The target was bacterial ribose 5-phosphate isomerase B.

Target sequence: MRYRIAIGADHGGFELKEELKGFLREMGHQVQDLGTQGEESVHYPGFAVLVARQICQGEADRGILICGTGIGMSIVANRFPGVRAALCHDLYTAIMSRKHNDANCLVLGGRVLGKGLAKEMVRVWLETSFEGGRHELRLAQIRELEKQIPDQGGGC

Starting nanobody, numbered sequentially along its chain: QVQLQESGGGLVQAGGSLRVSCAASGRTSGLKVMAWFRQAPGKEREFLAAMNVNGAADYGDSVRGRFTISRDYAKNSVDLQLDGLRPEDTAVYYCAAVDRYPWELIVSDFDYWGQGTQVTVSS

Predicted complex (target, then binder):
Amino acid sequence: MRYRIAIGADHGGFELKEELKGFLREMGHQVQDLGTQGEESVHYPGFAVLVARQICQGEADRGILICGTGIGMSIVANRFPGVRAALCHDLYTAIMSRKHNDANCLVLGGRVLGKGLAKEMVRVWLETSFEGGRHELRLAQIRELEKQIPDQGGGC
Amino acid sequence: QVQLQESGGGLVQAGGSLRVSCAASGRTSGLKVMAWFRQAPGKEREFLAAMNVNGAADYGDSVRGRFTISRDYAKNSVDLQLDGLRPEDTAVYYCAAVDRYPWELIVSDFDYWGQGTQVTVSS
């Protein structure tokens, strides 16, 4: 399956972002790099918003977000309806975020993960299917909760 | 609505360097990506480099490591530094821009185009 993948990082994730961008293109995916450009200190929330909006608006099939630990990126991305951002740190969490949670955004810590592990996590994450069944019932509860959040003029 | 003007082309010896610049004017506040393409005689336009408003850069495989895209915010311009020039780099160099984030960085993804600037590399 070839995906449209939006990728973003702050300075703490910049090198991993550049490595993954090349890797994803070698796998045959379309990749939109939304920033940042370098290792100068920047504020991560803006890049998380750019990627999350691409997913929320249906422009990207998947997102990848990277900062130092990934924690801040996951917090921001999950504020967007329909975005299921999973902060993962090993192959098991990457696999299960797909199988059980239908995660559409993978969040990585650029200071936590080595490049080799991160590449394998991205590979398995993109290749793993959602299992549905009882897991779909739980996602339906999340979608109901999202409807209870006040509309702020467009959401995405 | 958006006008793009290239400058800095010229004649240069093989192995030399040149900097081309693209100035954007008009309704530029919505632009998301500016890019450089080139077209050699008898060939199709070839993607060289792009830079978005967030500073992310992408390069075509044929020029990676030799050409460098940069932004001059004071002049509202995007420059392409051409190093290690070869006779096969002889082409018209075009600036392009678009008000969205494209997926493929190909000719059809860009809505605004400059007139081009000629770069000629002598052997």

All structures and binding effects described here were computed, and none was measured.

The first mutant combined G55Y and A57E in the binder's CDR2 with Y101N in CDR3, and it ranked far worse than the baseline, the starting design. G55 had grazed target Q37, and A57's backbone had hydrogen-bonded to target K21. Y101 had lain against target Q32 and L34, with a backbone hydrogen bond to Q32. The mutant had no reliable placement on the target. Losing the aromatic ring may have mattered, but no single edit could be blamed.

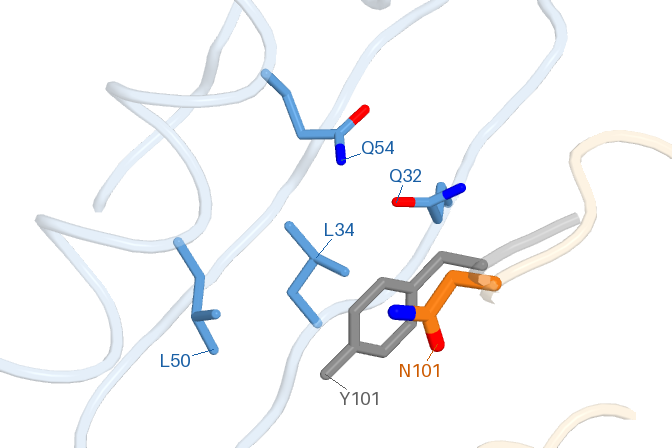
Y101N near target Q32, L34, L50 and Q54, with the old side chain gray, the new one orange and the target's residues blue. The close-ups each come from a single predicted structure, whose polar contacts are dashed; the description keeps to bonds found in a majority of the models.

With A56G, D58V and Y101F, the binder was far less likely to bind, by the model. Binder A56 had rested against target D33, and binder D58 had formed salt bridges with K21 and R25 on a target helix. Glycine removed a methyl group and valine removed the charge, while phenylalanine kept the ring at 101. Any of these could have contributed, and no dependable pose remained to examine.

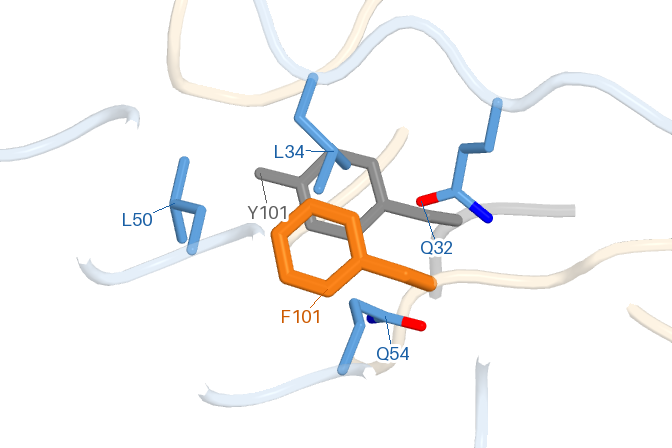
Y101F beside target Q32, L34, L50 and Q54.

Y101P alone ranked far worse, and the model could not settle on a complex. Proline replaced the ring that had covered target Q32 and L34. It also lacks a backbone NH and restricts the loop's shape, so it plausibly disturbed both the packing and the backbone hydrogen bond to Q32.

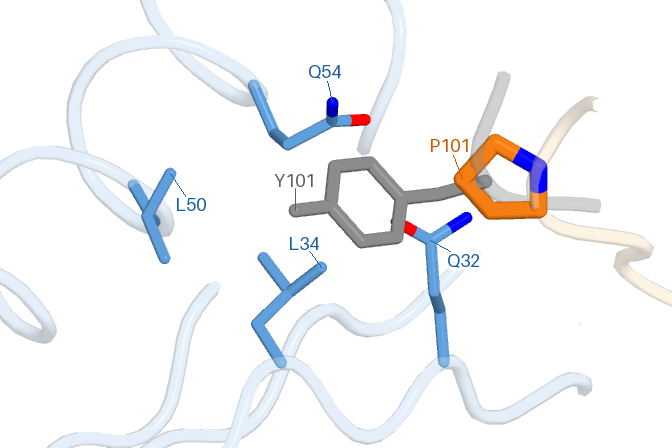
Y101P with target Q32, L34, L50 and Q54.

M51L, in CDR2, ranked about level with the baseline and was not kept. Methionine had only brushed target Q37, and leucine made no consistent contact. That light touch seemed to contribute little.

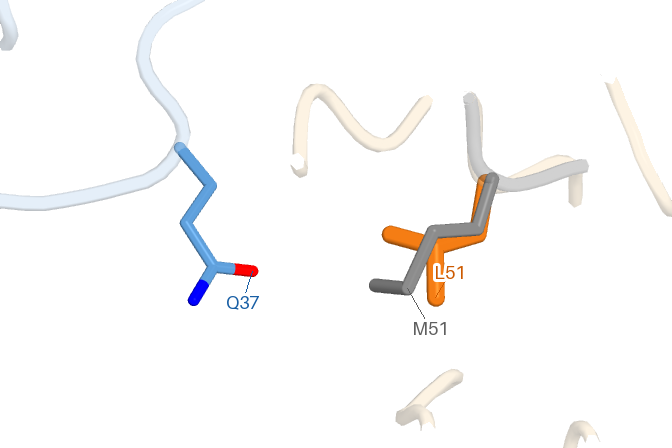
M51L and target Q37.

G55N left the ranking essentially unchanged. Asparagine gave this binder position a side chain that rested against target Q37, which glycine had scarcely reached. The extra contact brought no predicted benefit, so glycine stayed.

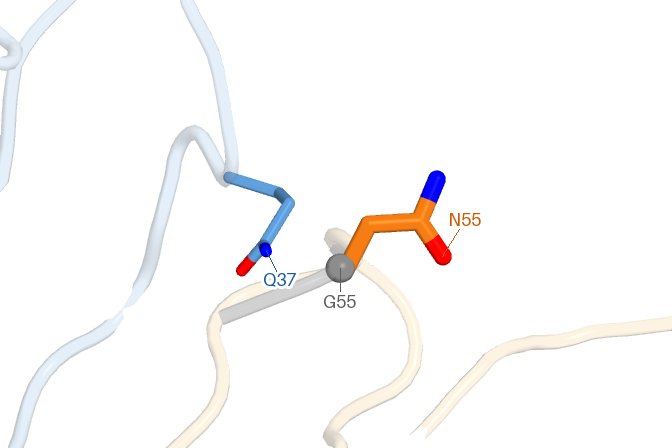
G55N next to target Q37.

A mutant carrying G55Y, A56G and W103Y ranked far below the baseline. Binder W103, in CDR3, had made the broadest contact of any residue, spanning target R4, I5, A6, Q30, V31 and Q32 on the strands and E59 and A60 in a loop. Tyrosine's smaller ring might have covered that patch poorly. However, A56G also removed the methyl group facing target D33, and with no credible pose the effects could not be separated.

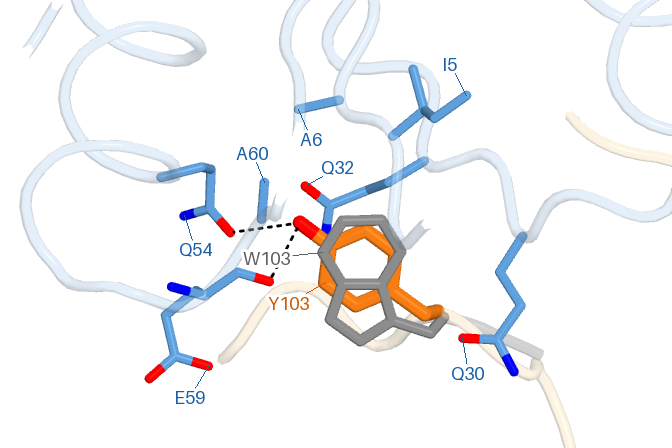
W103Y among target I5, A6, Q30, Q32, Q54, E59 and A60.

Together, N54L, G55V and P102A made binding far less likely, by the model, and left the binder's position uncertain. Binder N54 had sat against target L34 and hydrogen-bonded to its backbone, a bond that leucine's side chain cannot make. G55 and P102 had only skimmed target Q37 and Q32, respectively, but replacing glycine or proline can reshape a loop. Either explanation was possible.

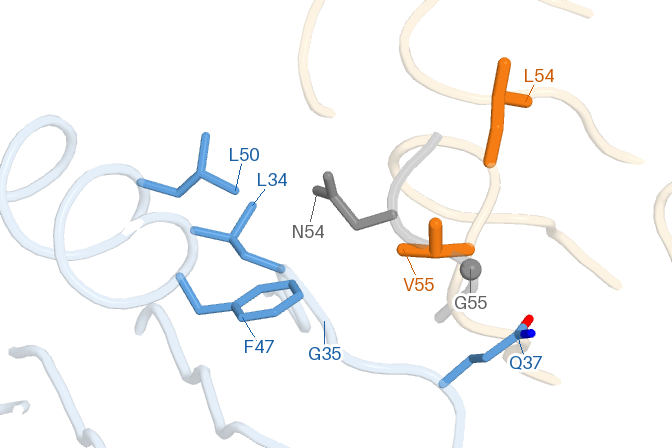
N54L and G55V laid onto the earlier design's pose, with target L34, G35, Q37, F47 and L50.

G55F ranked about the same as the baseline, which was still the starting design. The new ring lay against target Q37, while binder W103 lost its contact with target A6. Position 55 evidently had room for a large side chain, though filling it gave no predicted gain.

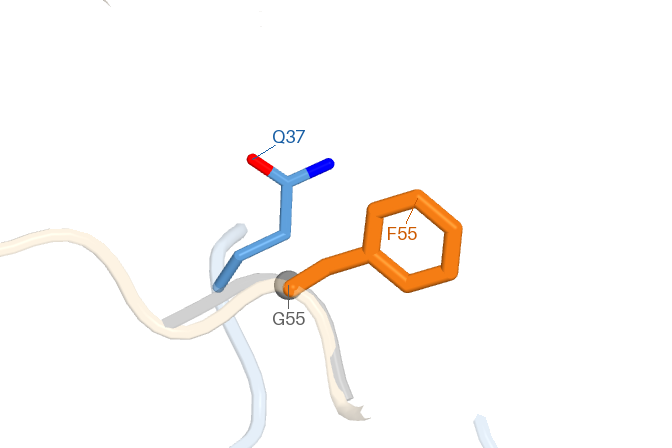
G55F alongside target Q37.

The combination of N54T, L105F and D109S ranked better and became the baseline. Binder T54 kept asparagine's packing and hydrogen bond to target L34 and added a hydrogen bond to the backbone of target G35. Threonine's short, branched side chain may have held its hydroxyl well for that loop. In CDR3, F105 lightly touched target R25, whereas leucine had made no lasting contact. Neither aspartate nor serine at 109 engaged the target consistently. The added bond was a plausible cause, but no edit was tested alone.

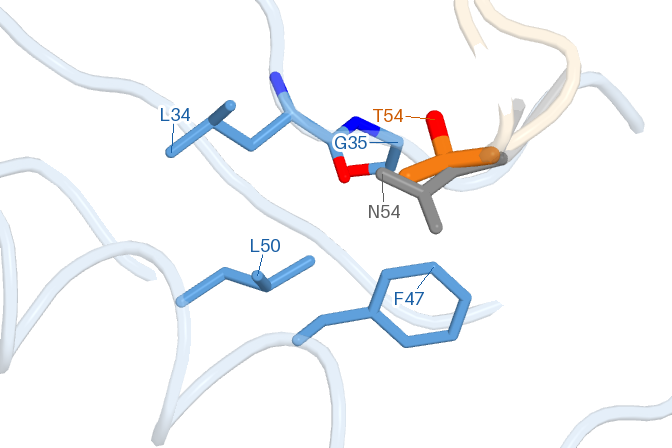
N54T with target L34, G35, F47 and L50.

T54N, G55Y and A56V together ranked roughly level with this baseline and were not carried forward. Restoring binder N54 gave up the bond to target G35, while Y55 leaned on target Q37 and V56 kept the contact with target D33. Binder A57 and D58 both lost their links to target K21, but D58 also no longer sat close to the like charge of D33. Gains and losses may have cancelled. Tyrosine at 55, present in earlier mutants that ranked far worse, was tolerated here.

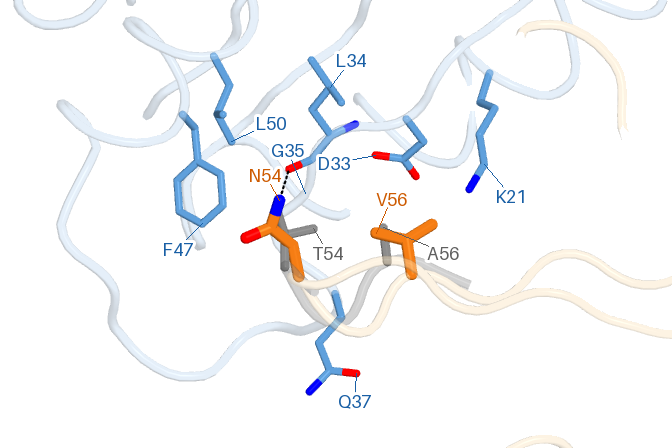
T54N and A56V with target K21, D33, L34, G35, Q37, F47 and L50.

By the model, a mutant with N52L, Y101V and F105L was much less likely to bind. Leucine at binder position 52 could not reproduce asparagine's hydrogen bond to the backbone of target D33. Valine removed the ring lying on target Q32 and L34, and F105L removed the ring that had brushed target R25. No trustworthy pose emerged, and each edit's share remained unknown.

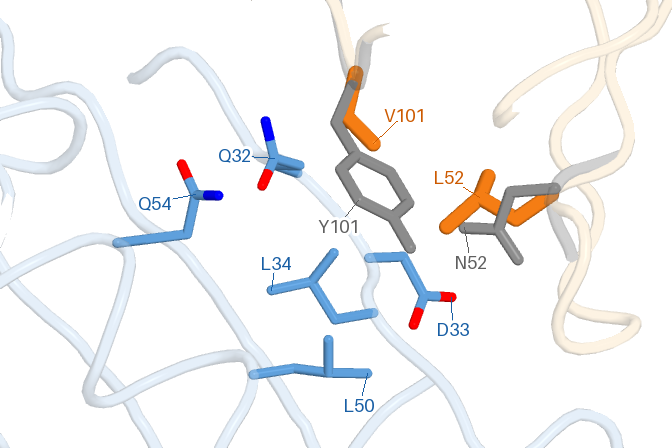
Y101V and N52L laid onto the earlier design's pose, with target Q32, D33, L34, L50 and Q54.

Y101F on its own made no real difference to the ranking, and tyrosine was retained. Phenylalanine preserved the packing on target Q32 and L34 and the backbone bond to Q32, so the hydroxyl appeared dispensable. This pointed to A56G, D58V or the combination as the trouble in the second mutant, although the baseline had since changed.

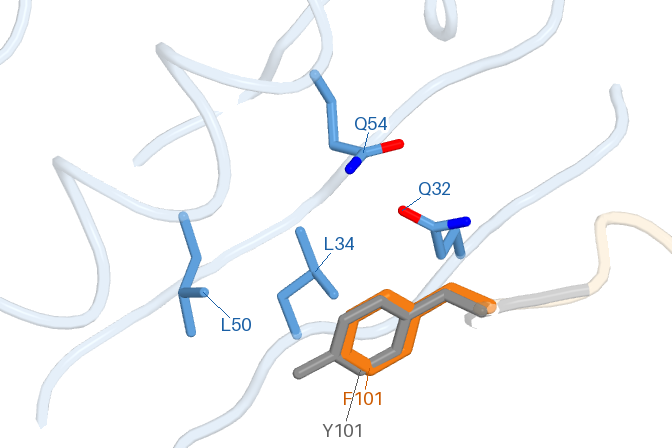
Y101F shown against target Q32, L34, L50 and Q54.

R100K, in CDR3, ranked neither better nor worse and was set aside. Both side chains were positively charged, and neither held a contact with the target. A salt bridge between binder E104 and target R2 disappeared without apparent cost.

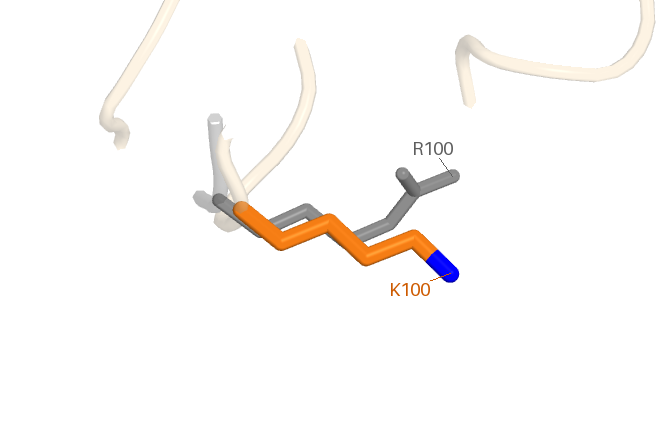
R100K, with no target residue close enough to be drawn.

With A56S, the mutant ranked worse. Binder A56 had packed against target D33, whereas serine only grazed D33, G35, T36 and Q37. The hydrogen bonds from binder T54 to target G35 and from binder A57 to target K21 were also lost, although binder D58 no longer crowded D33. Since valine had preserved the packing, this spot seemed to suit a small nonpolar side chain better than a hydroxyl.

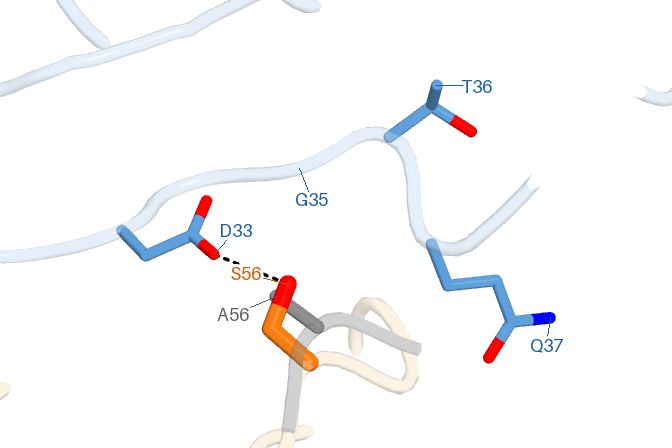
A56S near target D33, G35, T36 and Q37.

V33T, in the binder's CDR1, ranked better and was adopted. Threonine is close to valine in shape but replaces a methyl with a hydroxyl. Neither residue made sustained contact with the target, so the contacts did not explain the gain.

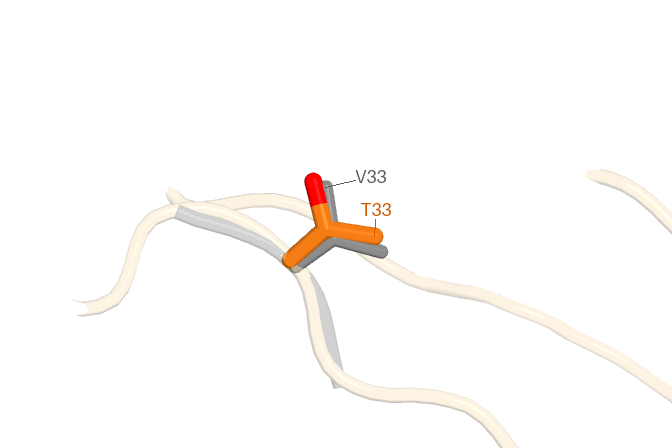
V33T, with no target residue near enough to be shown.

The best design thus carried V33T, N54T, L105F and D109S. It ranked far better than the start, with moderate confidence in its predicted interface.

Final sequence: QVQLQESGGGLVQAGGSLRVSCAASGRTSGLKTMAWFRQAPGKEREFLAAMNVTGAADYGDSVRGRFTISRDYAKNSVDLQLDGLRPEDTAVYYCAAVDRYPWEFIVSSFDYWGQGTQVTVSS

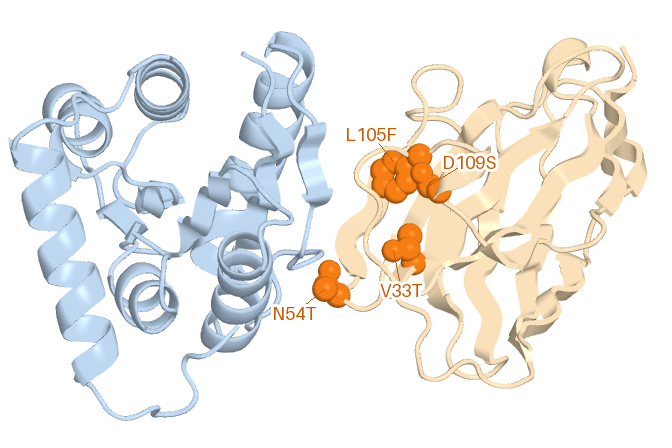
The whole final complex, with the target pale blue, the binder pale orange and the side chains that differ from the start as orange spheres.

The predictions favored a binder that followed the target's Q30 to G35 stretch with both CDR3 and CDR2. In CDR3, that meant a broad tryptophan at 103 across the target's strands, glutamate at 104 hydrogen-bonding to target Q30, and an aromatic ring at 101, either tyrosine or phenylalanine, over target Q32 and L34. In CDR2, it meant small polar side chains at 52 and 54 bonding to the target's backbone, a small nonpolar residue at 56 against target D33, and aspartate at 58 facing target K21 and R25. The evidence for 52, 54, 58 and 103 came from contacts and combined edits, and that for 104 from contacts alone.

Adding contact with target Q37 from position 55 offered no predicted advantage. The clearest edits to avoid were proline at 101 and serine at 56. The predictions also argued, less directly, against glycine at 56, nonaromatic residues at 101, a smaller ring at 103 and nonpolar replacements at 52, 54 or 58.